Designing a minibinder for Nuclear receptor 2C2-associated protein

A site made mostly of loops asks a binder to cover phenylalanine rings while also satisfying nearby charges and polar backbone groups. That is the problem on Nuclear receptor 2C2-associated protein from Clupeocephala, shown here as a sequence that may be a single domain.

Target: MAESLICNSTQSRVSSVLNRDVKQFGKKFMFDSNEETCWNSDQGESQWVLLEFPQHVKVSEVRLQFQGGFSGKSCKLEGSSKDENLRHILNFYPEDNNSLQSFPIPDAPLVQKLKIVFENSTDFFGRIIVYTLDILGEKDL

Starting binder: NNVSPNGIRRLVEPMSELTEEELERELREMGLSEEMIEKLKEYVAKLKRLHPDATIQIDVDPNGRVPILVLR

The two are predicted to dock like this:
Amino acid sequence: MAESLICNSTQSRVSSVLNRDVKQFGKKFMFDSNEETCWNSDQGESQWVLLEFPQHVKVSEVRLQFQGGFSGKSCKLEGSSKDENLRHILNFYPEDNNSLQSFPIPDAPLVQKLKIVFENSTDFFGRIIVYTLDILGEKDL
Amino acid sequence: NNVSPNGIRRLVEPMSELTEEELERELREMGLSEEMIEKLKEYVAKLKRLHPDATIQIDVDPNGRVPILVLR
């Protein structure tokens, strides 16, 4: 059964944070289950989130909640084992709204690193704002 | 208009109270070009539809960046 793969030992990095103000806009606000807090990227043509799981996982679904007006219209999912280069998994195309959106991942690929690249931001200045990011799947123990 | 310690010009208004005319006036007073003002008007109109009950914060920093925040 698919379950959230985000846990305290999941490592994360982001492309940027607005004004480098991690206390107000940092990556942790994607994972705190608080709809009033969010990651705010800085300006740019593309933004990304990189996740590294403590073990290999089979990933089956991406769930994303943007702040409407700051969505990526064209997104890429990339993944790999721990010591390998990232490889393409899926292109997906979110709607620009405030809802929690779900994107199934075919064939539940086995990865330890997962990168989400957000492109074609609906913000004029290329910012991406995410209230919630979740990855569903199964741990490969 | 509030100016932050770093010289940032700031507009903070409830979406419900911000008119197109007020937005144009404020952005022009902040020194933005007519081209940028027209682009921002369309974008803010979209944000008002997406967030009708929210507050918008528009900053213009001395380097010409224009971060926009929607405060829920």

The 72-residue binder meets the site mainly through its second helix and fourth strand. Each trial makes an edit to the parent sequence, meaning the best design so far. All structures and outcomes are computed predictions about the interface, not measurements.

1. How does R65K alter the way the binder recognises the target? Prediction: Recognition worsens sharply. On the binder's fourth strand, R65 forms a salt bridge with target D42, hydrogen bonds to N19 and rests against Q43. With lysine, the binder has no reliable placement. Lysine keeps the charge, so this parent may depend on arginine's reach and branched hydrogen-bonding tip.

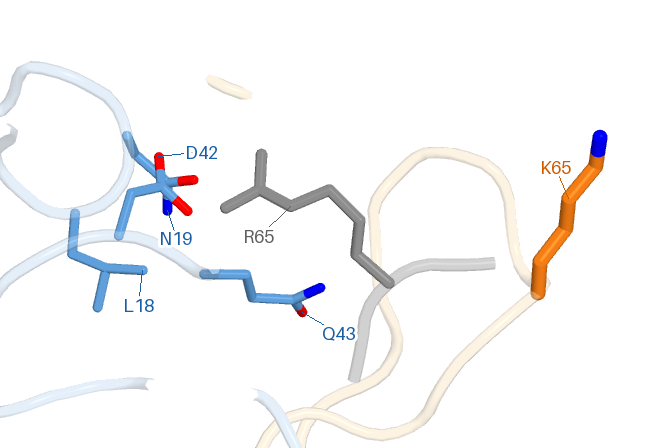
R65K laid onto the parent's pose, with the old side chain gray, the new one orange and target L18, N19, D42 and Q43 blue. Dashes in these pictures mark polar contacts in a single prediction; the discussion ignores those that don't recur across predictions.

2. If H51N were made, would binding to the target suffer? Prediction: Yes, it would suffer greatly. Binder loop residue H51 lies against target G68 and hydrogen bonds to its backbone. Asparagine can also donate hydrogen bonds, yet it leaves the complex uncertain, perhaps because it lacks the ring's reach and shape.

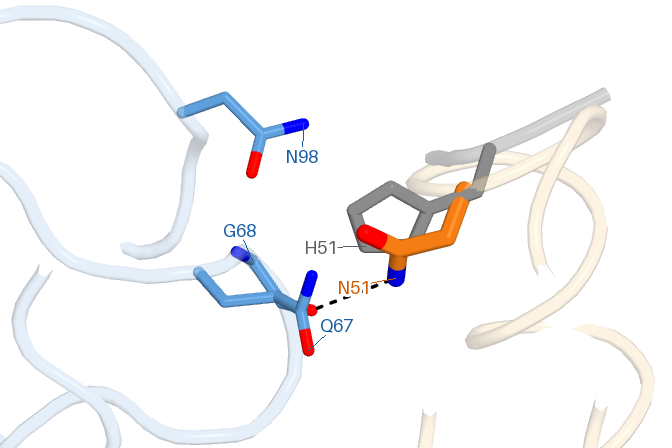
H51N beside target Q67, G68 and N98.

3. How would you describe the impact of Y43K on binding? Prediction: Strongly positive, most likely. On the binder's second helix, Y43 hydrogen bonds to target D123 and the G69 backbone, touching both residues and F70. Lysine keeps the backbone bond and the packing against F70 and D123, and forms a salt bridge with D123. Pairing that negative charge plausibly explains the gain.

The binder's strand also adjusts: I68 meets target L18, L71 meets target Q67, and R72 loses its hydrogen bond to target Y131. Binder L69 leaves target F25 and takes over from I68 the backbone hydrogen bond to target R127. Y43K is carried forward.

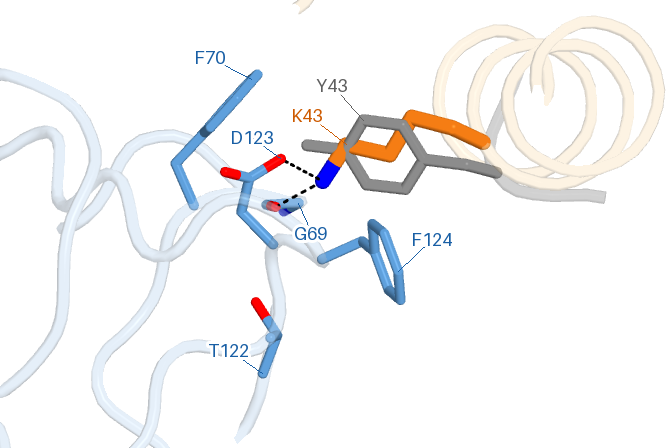
Y43K among target G69, F70, T122, D123 and F124.

4. Can I order L69E without worrying about losing binding? Prediction: No, binding likely drops steeply. In place of leucine's backbone bond to target R127, glutamate on the binder's strand forms a salt bridge with R127 and a hydrogen bond to target N40. Binder I68 regains its backbone bond to R127 but leaves target L18, and binder L71 leaves target Q67. The new polar contacts may not repay the lost packing and the cost of stripping water from a carboxylate.

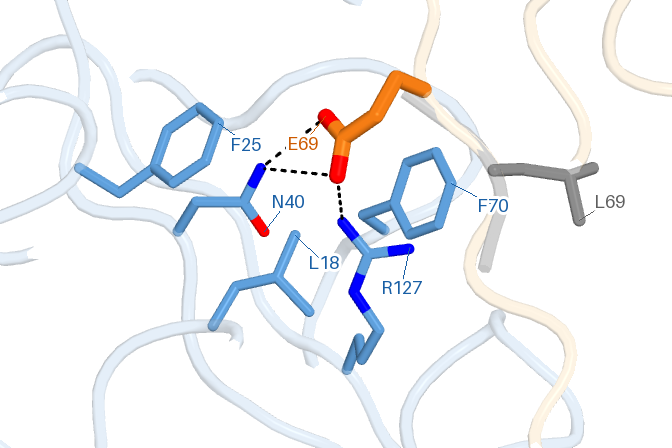
L69E with target L18, F25, N40, F70 and R127.

5. How does M15A alter recognition of the target? Prediction: Recognition is essentially unchanged. Neither side chain in this binder loop keeps contact with the target, which probably explains the tolerance. Contacts shuffle elsewhere, with binder R65 gaining a hydrogen bond to target N19 and binder V66 leaving target F125, for example. The parent sequence stays.

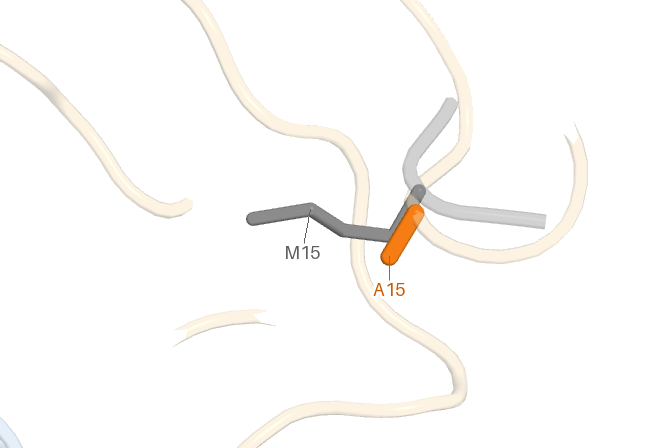
M15A, with no target residue close enough to draw.

6. If R65H were made, would binding suffer? Prediction: No, it would hold about steady. In the current parent sequence, strand residue R65 only grazes target Q43, and histidine finds no lasting partner. R65K was tested when arginine still paired with target D42, so the position seems to matter less since Y43K. The edit is not kept.

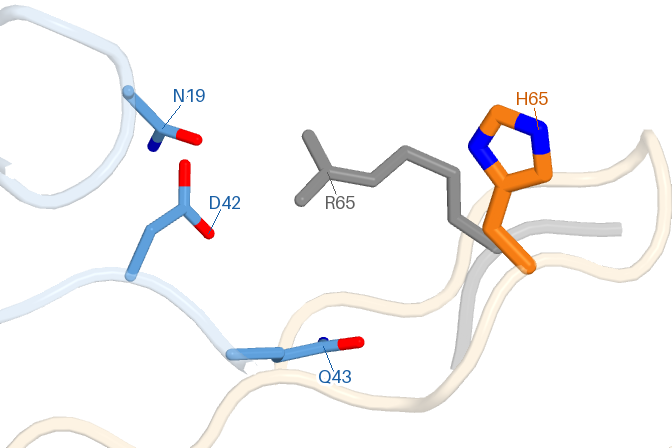
R65H near target N19, D42 and Q43.

7. How would you describe the impact of H51R on binding? Prediction: Negative, most likely. Arginine in this binder loop reaches target N98 and hydrogen bonds to target Y131, but gives up histidine's bond to the target G68 backbone. As with asparagine, the result suggests that the geometry of the original bond is hard to replace.

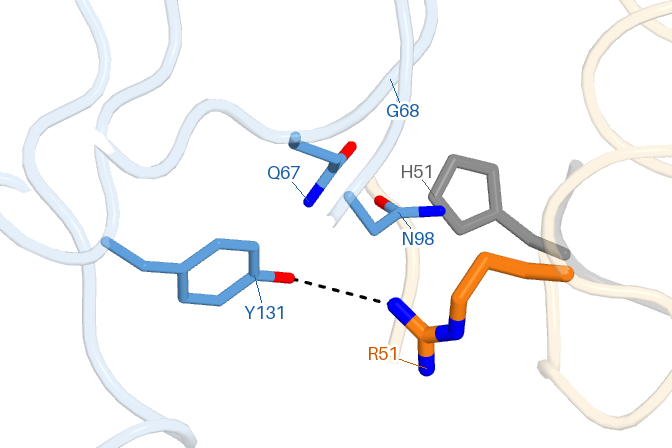
H51R with target Q67, G68, N98 and Y131.

8. Can I order L47H without risking binding? Prediction: No, a large drop is likely. L47, on the binder's second helix, sits against target F70, whereas the histidine variant finds no convincing fit. A polar ring is probably a poor substitute for leucine's nonpolar surface beside this phenylalanine.

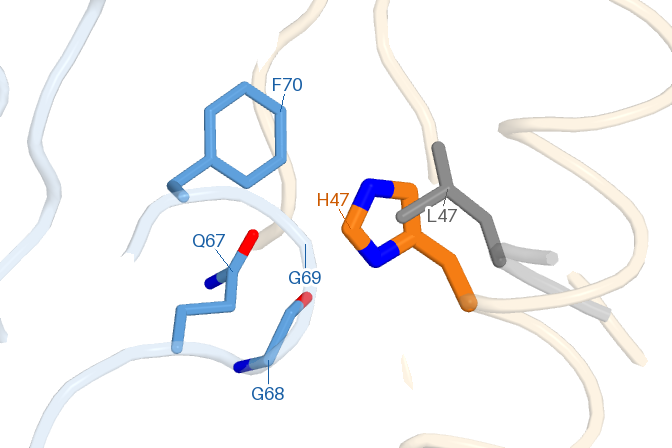
L47H beside target Q67, G68, G69 and F70.

9. How does L40A alter the way the binder recognises the target? Prediction: Recognition becomes much worse. Binder L40, on the same helix, only brushes target F125, yet alanine leaves the binding arrangement unresolved. So light a contact does not explain the loss. Leucine's bulk may support the binder's own fold.

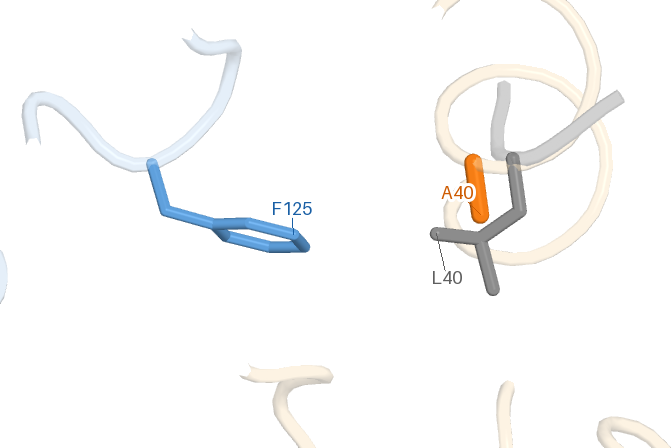
L40A next to target F125.

10. If I68D were made, would binding suffer? Prediction: Yes, severely. Binder strand residue I68 lies against target L18, and with aspartate no dependable complex emerges. A short, charged side chain presumably cannot replace isoleucine in this hydrophobic pairing.

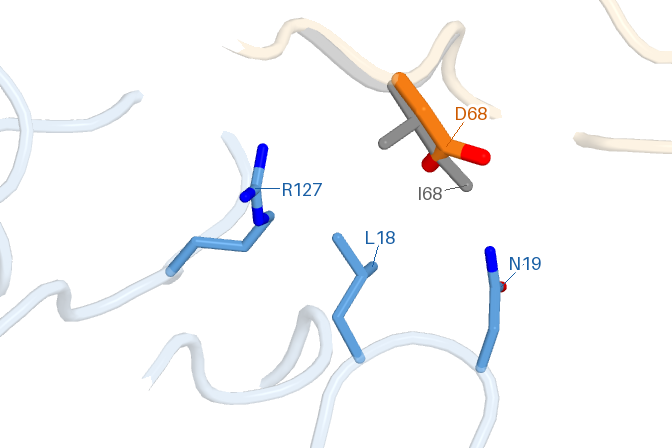
I68D laid onto the parent's pose, with target L18, N19 and R127.

11. What is the impact of L50S on binding? Prediction: Strongly negative, most likely. On the binder's second helix, L50 covers target G68 and makes a backbone hydrogen bond with target N98. The serine variant cannot be placed with confidence. Glycine has no side chain to extend toward a partner, so leucine's bulk may be needed to close the gap.

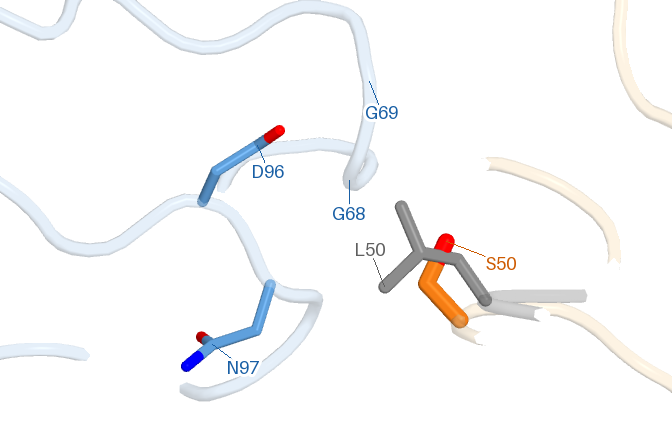
L50S near target G68, G69, D96 and N97.

12. Can I order H51F without worrying about losing binding? Prediction: No, binding likely falls a long way. Phenylalanine keeps a ring in the binder loop but cannot make histidine's hydrogen bond to the target G68 backbone, and the binder's position becomes uncertain. Together with asparagine and arginine, it suggests that both shape and polarity matter here.

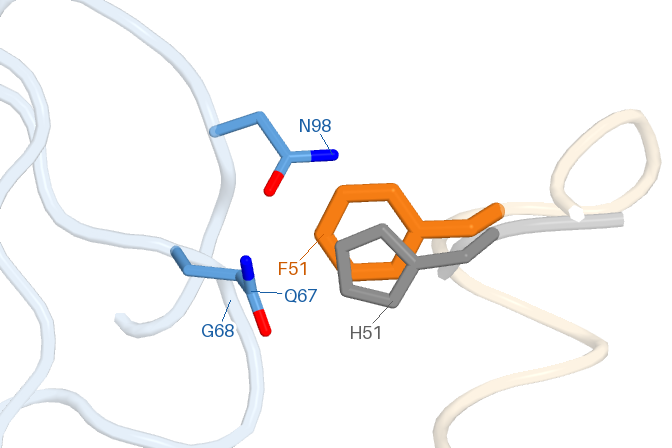
H51F beside target Q67, G68 and N98.

13. How does P67T alter recognition of the target? Prediction: Recognition improves greatly. On the binder's fourth strand, proline only skims target F125, whereas threonine settles against target L18. Binder V66 gains a backbone hydrogen bond with target Q43, and binder M36 and L40 both reach target F124. In exchange, binder I68 leaves L18, L69 loses its backbone bond to target R127, and L71 leaves target Q67.

Proline restricts the backbone and lacks an amide hydrogen, while threonine suits extended strands, so the edit may let the whole strand seat better. P67T is carried forward alongside Y43K.

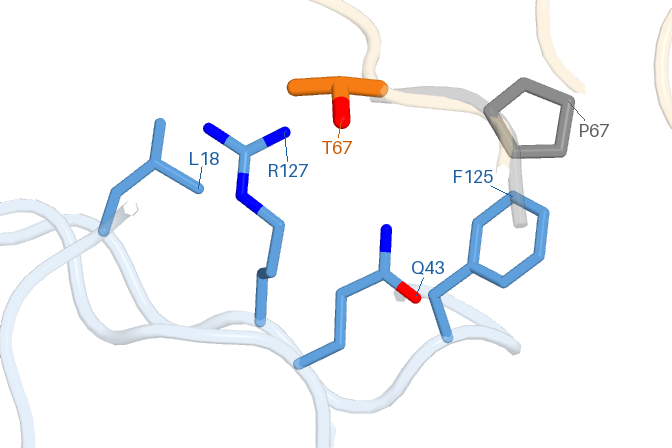
P67T among target L18, Q43, F125 and R127.

14. If L69I were made, would binding suffer? Prediction: No, it would stay about level. Binder strand residue L69 now rests on target F25. Isoleucine touches F25 and target L18 only lightly, and binder L40 slips off target F124. Unlike glutamate, isoleucine keeps the position hydrophobic, which may be enough. The parent sequence retains leucine.

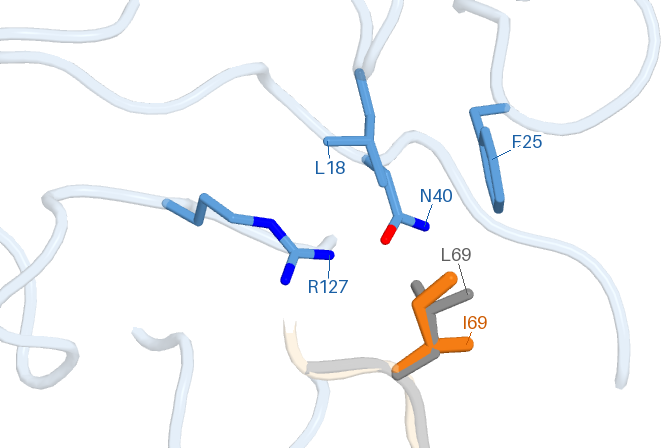
L69I with target L18, F25, N40 and R127.

15. How would you describe the impact of L40I on binding? Prediction: Negligible, most likely. Binder helix residue L40 contacts target F124 and F125. Isoleucine holds neither steadily, and binder M36 also leaves F124. Set beside the large loss with alanine, this suggests that hydrophobic bulk here matters more than direct contact. The edit is not kept.

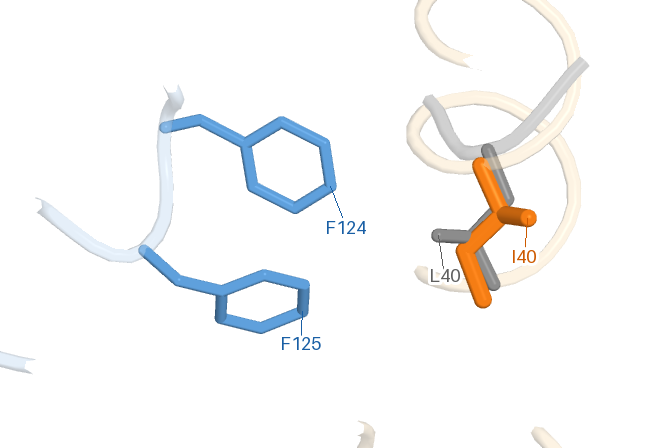
L40I next to target F124 and F125.

16. Can I order V12I without risking binding? Prediction: Yes, binding should hold steady. On the binder's second strand, neither valine nor the slightly larger isoleucine engages the target consistently. Binder L40 loses touch with target F124, again at no evident cost. The parent sequence stays.

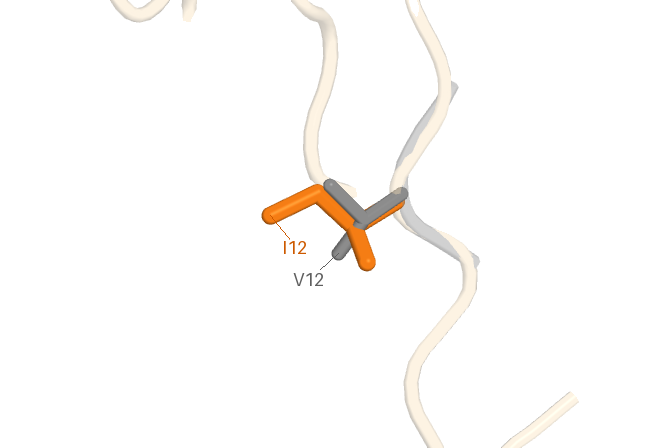
V12I, with no target residue close enough to draw.

17. How does N63D alter the way the binder recognises the target? Prediction: Recognition is about the same. Neither residue in this binder loop has a stable target partner, so the added negative charge probably has little to attract or repel. The edit is not kept.

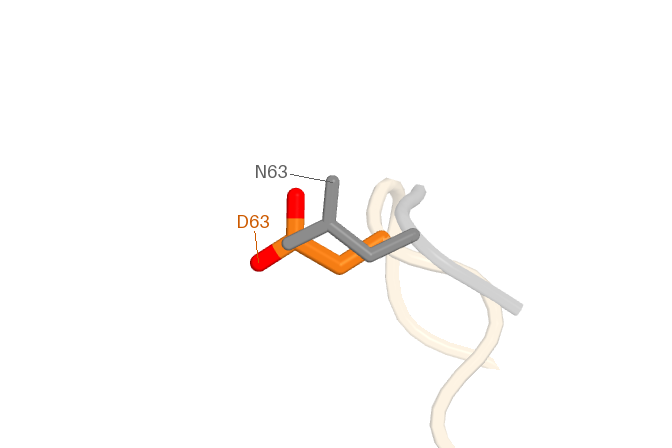
N63D, with no target residue close enough to draw.

The best design overall carries Y43K and P67T, and its predicted binding is far better than that of the starting binder.

Final binder: NNVSPNGIRRLVEPMSELTEEELERELREMGLSEEMIEKLKEKVAKLKRLHPDATIQIDVDPNGRVTILVLR

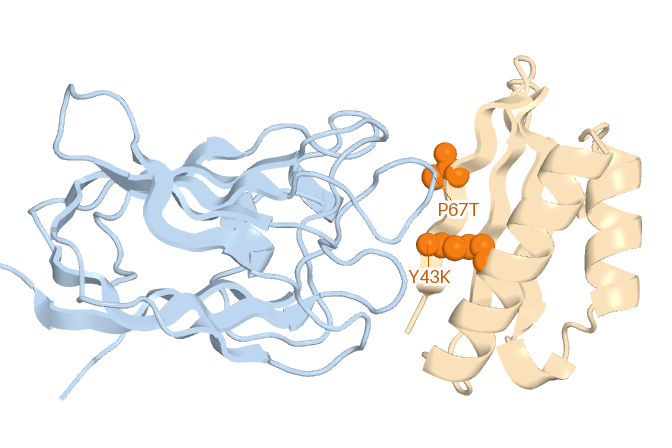
The final complex, with the target pale blue, the binder pale orange and the side chains changed by Y43K and P67T as orange spheres.

The predictions favor a binder helix that combines nonpolar packing with well-placed positive charge. Binder M36, K39 and L40 cover the target's F124 and F125 patch, L47 meets target F70, and L50 covers target G68. Binder K43 and K46 pair with target D123 and D96 respectively, although only position 43 is tested. Just past the helix, histidine at 51 bonds to the target backbone and is favored over every replacement tried.

Along the binder's strand, the predictions favor threonine over proline at 67, against target L18, and hydrophobic side chains at 68 and 69, the latter against target F25. Backbone hydrogen bonds link binder V66 to target Q43 and binder I68 to target R127. Binder positions 12, 15 and 63 tolerate the edits tried, while the sensitivity of 65 appears to depend on the parent sequence.

The predictions argue against small side chains at binder positions 40 and 50, a polar ring at 47, and acids at 68 or 69, even where an acid gains a salt bridge.